A cysteine, set in a helix among glutamates and neighboured by a strand bearing two isoleucines, marks this site on a toxin from Methyloglobulus sp. The binder is a nanobody, numbered sequentially along its chain and not by an antibody scheme. All structures and outcomes here are computed predictions, untested by experiment.

Target sequence, possibly one domain of the toxin: MQGCKLSKEAQHDLTAIKDYTRINWGNKQAQRYVSEIKECLETLVINPELGKSRDEVCEGLRSIGIGQHVIFYRMGKTDIEVARVLHGRMDVVDRFSHE

Starting nanobody: QVQLVESGGGLVQAGGSLRLSCAASGFTGVVWRMEWYRQAPGKEREGVASVYNAGHGTRYADSVKGRFTISRDNAKNTVYLQMNSLKPEDTAVYYCNVAILTSDRGAEDYWGQGTQVTVSA

Here is the predicted structure of the unmutated complex.
């Protein structure tokens, strides 16, 4: 995905989302949902300032919601750097406390 | 406030063509996905075609592949559905669905009011 770097944690998050969705709603729905998240990321690369500032969590962090999840990212010089993709009910402070 | 204006429906003979359009306005943000759905009387609403802003992703229901073409004009925030070789089975109310990405609400979907397409035998 050009202009978008996924952290190892974000890659794991997407895999977990795909596995969870596949178990609960089947493989076709899992592929569709992950594809939707990836398309949202490509749109965000073009419009990186759309995400809301989350400096209260980590300096430079931004977030934007899709479906049941929130994409957390930072703006790089020519790309976005996706830190996490977390379920909307997760405690973000705990997930970023050791960064 | 987000407004969707659908047009292009009507009555057409089997084998004919129609072009639907749906224009989105009244928002700040980016339209990242545009879709067409349809609902025939007594049936569940089904997806017809979809197109994304950033990717190549056009998708079609099997029943319309080769006959329908979805396209979008990003400058006008408008999606089109070119429907060729229409069959009576294509008779339905057609709805546009627009997914908009905004800072305050993230990705949300909006639905048009629908436009009737009737294909006579």
């Amino acid at each position: 995905m050009q202009g978008c770097k996924l952290s190892k944690e974000a890659q794991h998050d997407l895999t977990a989302i795909k596995d969870y969705t596949r178990i609960n709603w089947g493989n076709k729905q899992a592929q569709r949902y992950v594809s939707e998240i990836k398309e949202c990321l490509e749109t965000l690369v073009i419009n990186p300032e759309l995400g809301k500032s989350r400096d209260e969590v980590c300096e430079g962090l931004r977030s934007i919601g899709i479906g049941q999840h929130v994409i957390f990212y930072r703006m790089g010089k020519t790309d976005i750097e996706v830190a996490r993709v977390l379920h909307g009910r997760m405690d973000v402070v705990d997930r970023f406390s050791h960064e | 406030q987000v407004q969707l204006v659908e047009s292009g429906g009507g009555l057409v003979q089997a084998g004919g063509s129609l072009r639907l359009s749906c224009a989105a306005s009244g928002f700040t943000g980016v339209v990242w996905r545009m879709e067409w759905y349809r609902q025939a009387p007594g049936k569940e609403r089904e997806g017809v075609a979809s197109v994304y802003n950033a990717g190549h992703g056009t998708r079609y229901a099997d029943s319309v592949k080769g006959r329908f073409t979805i396209s979008r004009d990003n400058a006008k925030n408008t999606v089109y559905l070119q429907m060729n070789s229409l069959k009576p089975e294509d008779t339905a109310v057609y709805y546009c669905n627009v997914a908009i990405l905004t800072s305050d609400r993230g990705a949300e979907d909006y639905w048009g009011q629908g436009t009737q397409v009737t294909v006579s035998a």

At the start, the binder's Trp32, Arg33 and Tyr52 gather around target Glu36 on the helix. Binder Val30 reaches the following loop, while CDR3 spans from target Cys40 to the strand at Ile64, Gly65 and Ile66.

The first mutant has asparagine in place of Ala107, a CDR3 residue that hydrogen bonds backbone to backbone with target Gly65 and rests against Ile66. With this substitution, predicted binding is enhanced, and the mutant becomes the current lead. Asn107 keeps both contacts, while binder Ser103 meets target Lys52 and binder Trp32 leaves target Cys40. These shifts do not clearly explain the gain.

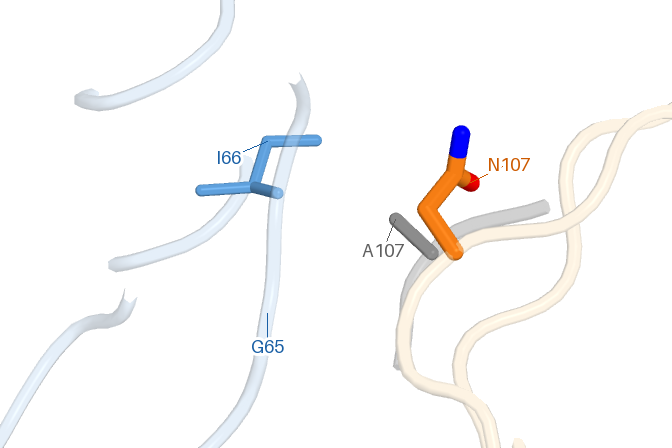
Asparagine (orange) in place of Ala107 (gray), with target Gly65 and Ile66 (blue). The close-ups each come from a single predicted structure, whose polar contacts are dashed; some don't hold up in repeat predictions, and the text doesn't count them.

Next come leucine in place of Thr102 and phenylalanine in place of Gly106, both in CDR3. The threonine grazes target Leu50 and Ile64, the glycine Ile64 and Gly65. Against the current lead, the prediction is far worse. No reliable binding arrangement emerges, perhaps because of crowding, though neither substitution can be singled out.

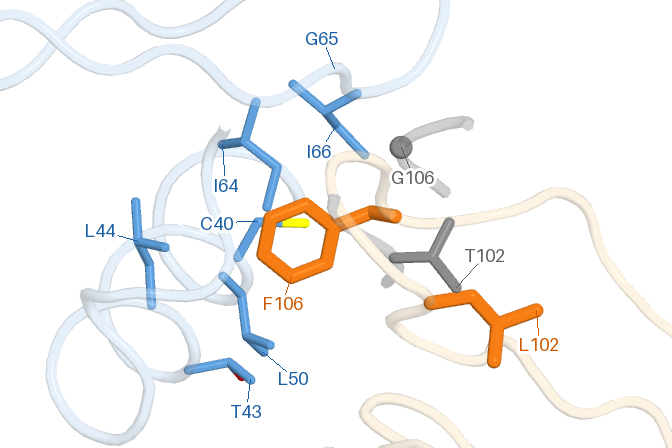
Leucine and phenylalanine in place of Thr102 and Gly106, near target Leu50, Ile64 and Gly65.

Tyrosine in place of Thr102 alters the same light contact with target Leu50 and Ile64. This mutant is expected to associate more readily and becomes the current lead. Tyr102 only brushes Ile64, but binder Ser103 trades target Lys52 for a hydrogen bond to the Leu50 backbone, and binder Val30 leaves target Thr43. The benefit may come indirectly, through the shape of CDR3.

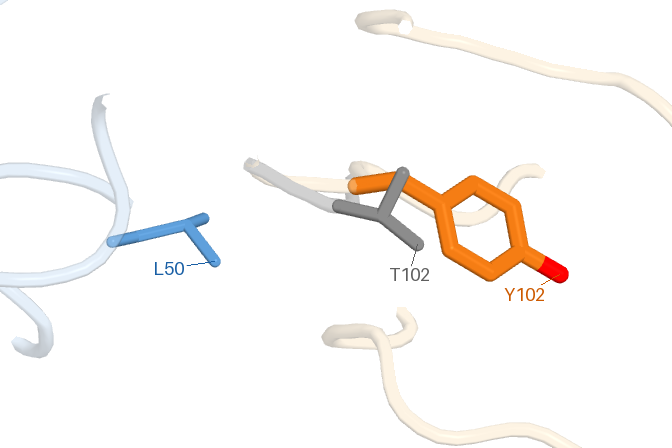
Tyrosine in place of Thr102, with target Leu50.

In CDR2, serine in place of Tyr52 is paired with asparagine in place of Ala54. The tyrosine hydrogen bonds to target Glu36 and lies against Glu36 and Glu39, while the alanine skims target Glu42 and Ile46. With both applied, predicted binding is greatly reduced. The nanobody cannot be placed with confidence, plausibly for want of the tyrosine's contacts.

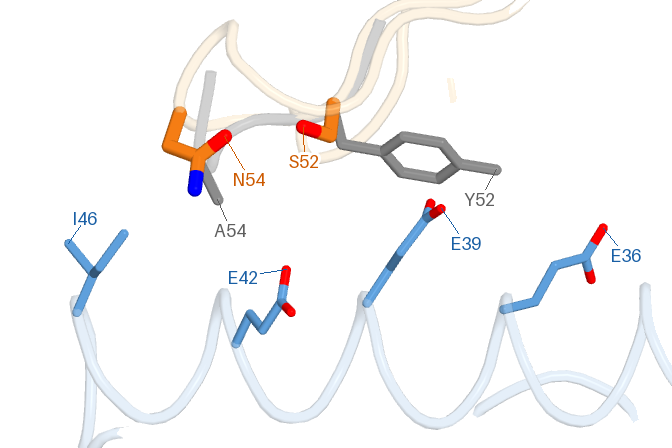
Serine and asparagine in place of Tyr52 and Ala54, with target Glu36, Glu39, Glu42 and Ile46.

Valine in place of Ser50 changes a CDR2 residue with no lasting target contact. Mutant and current lead are computed to be about equivalent, so the lead stays. The valine makes no steady contact either.

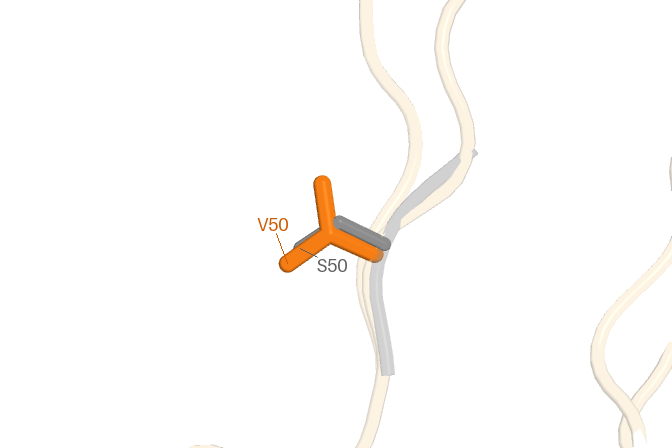
Valine in place of Ser50, with no target residue near enough to draw.

Asparagine in place of Gly106 adds a side chain where CDR3 brushes target Ile64 and Gly65. This mutant is predicted to associate less readily than the current lead. Asn106 finds no steady partner, and binder Ser103 loses its bond to target Leu50, although binder His56 gains one to target Glu42. The loop may need glycine's backbone freedom.

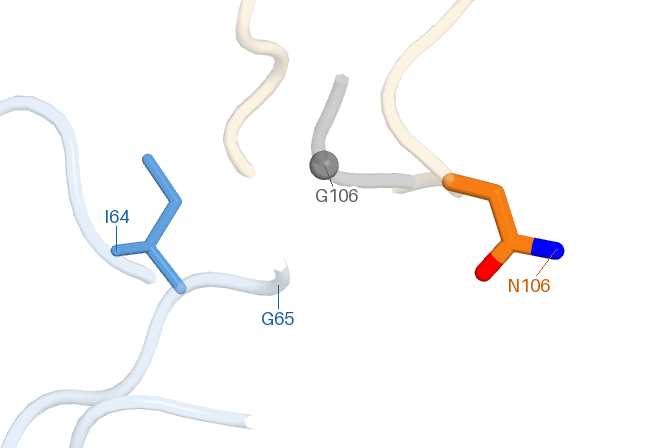
Asparagine in place of Gly106, with target Ile64 and Gly65.

Another mutant has tryptophan in place of Tyr52, the partner of target Glu36 and Glu39, and tyrosine in place of Leu101, which nestles from CDR3 among target Cys40, Thr43, Leu50 and Ile64. Its prediction is far worse than the current lead's. No dependable complex is modelled, and either larger side chain could overfill its space.

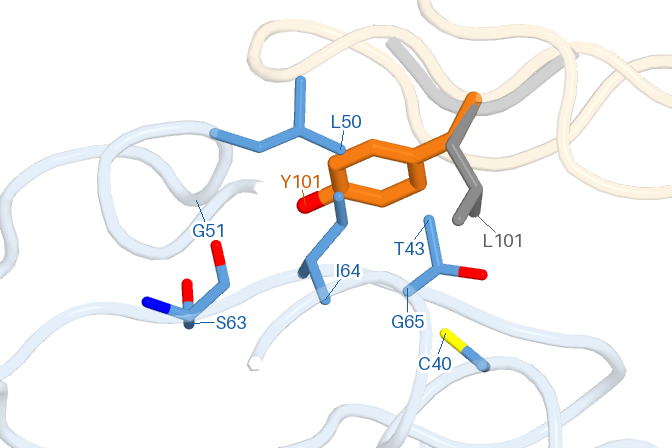
Tyrosine in place of Leu101, overlaid on the earlier design's pose, with target Cys40, Thr43, Leu50 and Ile64.

Leucine in place of Ala54, which skims target Glu42 and Ile46, comes with glutamine in place of Ser103, which bonds to the target's Leu50 backbone. With these substitutions, modelled binding falls sharply. Leu54 meets target Ile46, and Gln103 lies against Leu50 with its hydrogen bond moved to the Glu49 backbone. Binder Glu35 also approaches target Glu36, so repulsion may offset the new contacts.

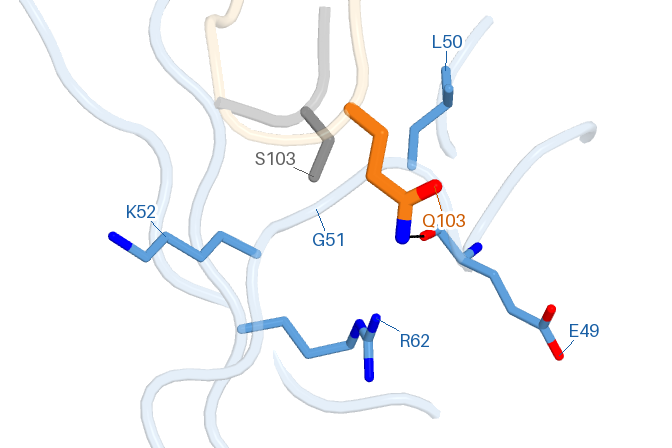
Glutamine in place of Ser103, with target Glu49, Leu50 and Lys52.

Phenylalanine in place of Tyr52 removes the hydroxyl facing target Glu36, and glutamine in place of Gly106 adds bulk beside target Ile64 and Gly65. The double mutant is expected to associate far less readily than the current lead. Phe52 retains only Glu39. Gln106 touches target Gly65 and bonds to the backbone of Gly67 and His69, binder Asn107 also bonds to Gly67, and binder Asn53 meets target Thr43. These additions apparently cannot repay the lost bonds to Glu36 and from binder Ser103 to target Leu50.

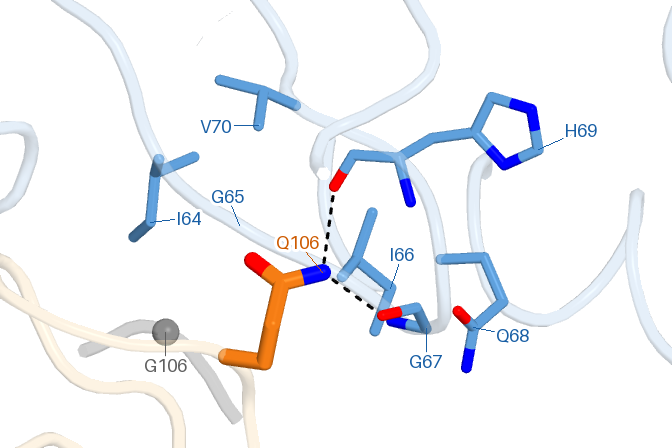
Glutamine in place of Gly106, along target Ile64 to Val70.

Serine in place of Tyr52 now appears alone, removing the ring that lies against target Glu36 and Glu39. Compared with the current lead, it is computed to be far worse, with no trustworthy placement. Serine keeps a hydroxyl but probably lacks the reach and packing surface of tyrosine.

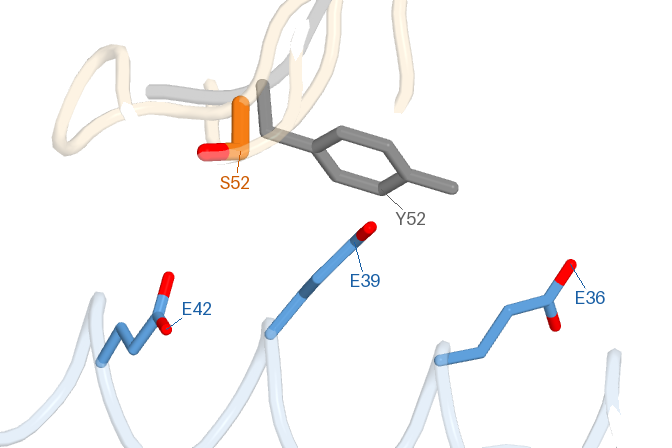
Serine in place of Tyr52, with target Glu36, Glu39 and Glu42.

Lysine in place of Tyr52 and tyrosine in place of Ser103 change the hydrogen bond partners of target Glu36 and Leu50. With both applied, predicted binding is much reduced, and the geometry is uncertain. A positive charge facing the glutamates seems insufficient, at least in this pairing.

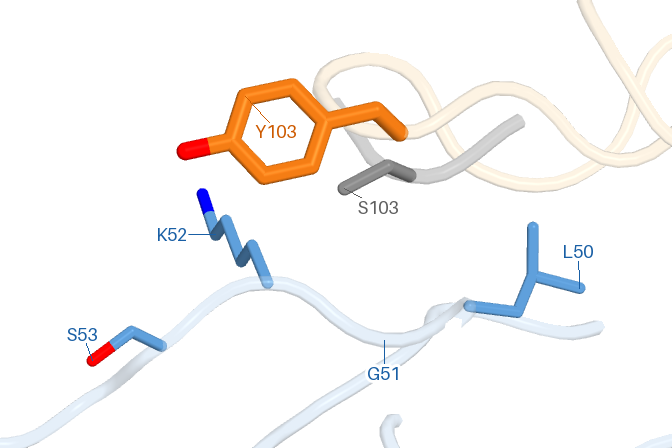
Tyrosine in place of Ser103, overlaid on the earlier design's pose, with target Leu50 to Ser53.

Valine in place of Ser50 returns, together with isoleucine in place of Asn53 in CDR2. The serine has no steady contact, and the asparagine grazes target Thr43, Ile46 and Asn47. The prediction is better than for the current lead, and both substitutions are carried forward. Neither new side chain holds the target steadily, but binder Glu35 gains a salt bridge to target Arg32, which also comes near the like-charged binder Arg33. Since valine alone is neutral, Ile53 probably helps indirectly, by itself or with Val50.

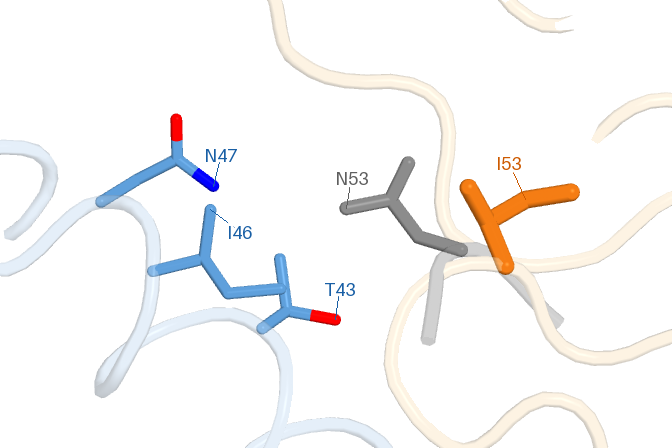
Isoleucine in place of Asn53, with target Thr43, Ile46 and Asn47.

Proline in place of Asp104 changes a CDR3 residue in faint contact with target Lys52. This mutant is predicted to associate far less readily than the current lead, and no convincing complex results. Proline may restrict the loop's backbone, and it also removes a charge complementary to the lysine.

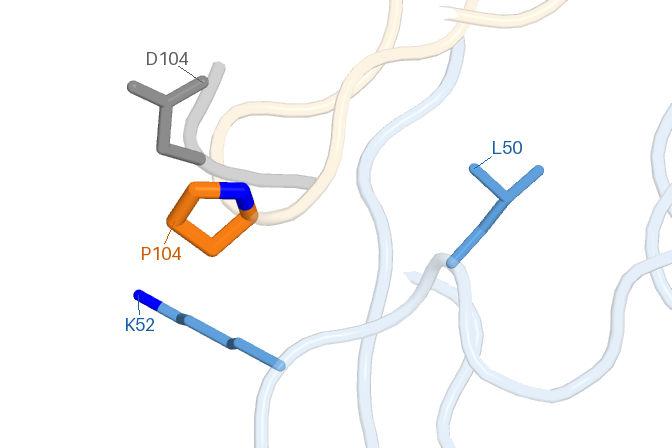
Proline in place of Asp104, with target Leu50 and Lys52.

Phenylalanine goes in place of both Leu101, which sits among target Cys40, Thr43, Leu50 and Ile64, and Asn107, which pairs with target Gly65 and touches Ile66. With the two rings added, expected binding drops steeply. The binder's position is unresolved, and crowding at either site is a possible cause.

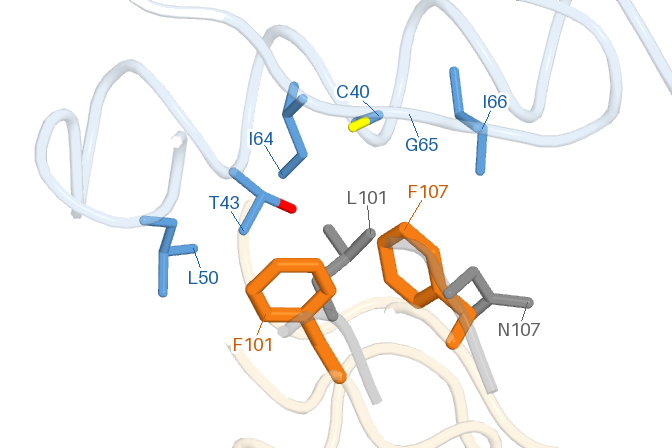
Phenylalanines in place of Leu101 and Asn107, with target Cys40, Thr43, Leu50 and Ile64 to Ile66.

Glutamate in place of Ser103 replaces the residue bonded to the target's Leu50 backbone. Against the current lead, the computed result is worse. Glu103 leans on target Leu50 and Lys52 without a salt bridge, and the hydrogen bond is gone, probably because a carboxylate cannot donate one.

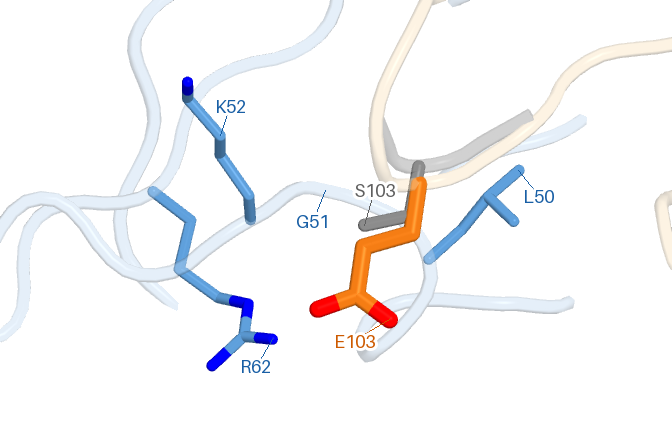
Glutamate in place of Ser103, with target Leu50, Gly51, Lys52 and Arg62.

Serine in place of Gly106 puts a small side chain at the glancing contact with target Ile64 and Gly65. The mutant is expected to associate far less readily than the current lead. Ser106 holds no steady contact. Binder Ile53 meets target Thr43, but binder Ser103 loses its bond, and binder Glu35 and Arg33 both part from target Arg32. Even a small addition here seems to shift the wider interface.

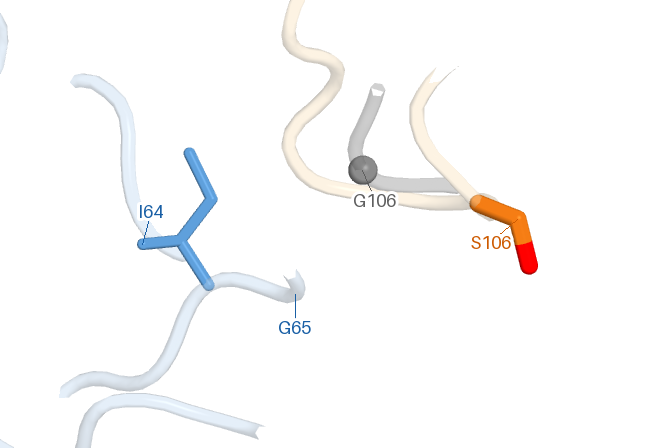
Serine in place of Gly106, with target Ile64 and Gly65.

The best design overall carries Val50, Ile53, Tyr102 and Asn107. It is predicted to be far better than the start, with a confidently modelled interface.

Final nanobody: QVQLVESGGGLVQAGGSLRLSCAASGFTGVVWRMEWYRQAPGKEREGVAVVYIAGHGTRYADSVKGRFTISRDNAKNTVYLQMNSLKPEDTAVYYCNVAILYSDRGNEDYWGQGTQVTVSA

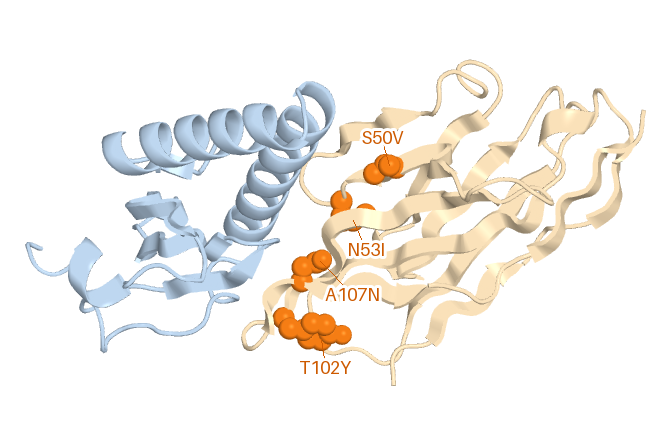
The final complex, with the target pale blue, the binder pale orange and the changed side chains as orange spheres.

The predictions favor a binder that surrounds target Glu36, with Tyr52 supplying a ring and a hydrogen bond, Trp32 a broad packing surface, and Arg33 and Arg59 salt bridges. Both arginines lie near target Arg32, whose charge is met by binder Glu35. In CDR3, they favor an aliphatic Leu101 beside target Cys40, a small donor at 103 for the target's Leu50 backbone, glycine at 106, and Asn107 pairing its backbone with target Gly65. Tyr102 and the Val50 and Ile53 pair help with little direct contact, so the interface margins deserve attention.

The substitutions to avoid are those that replace binder Tyr52, add a side chain at 106, lengthen Ser103 or put proline at 104. Aromatic rings at 101 are also suspect, though they appear only alongside other substitutions.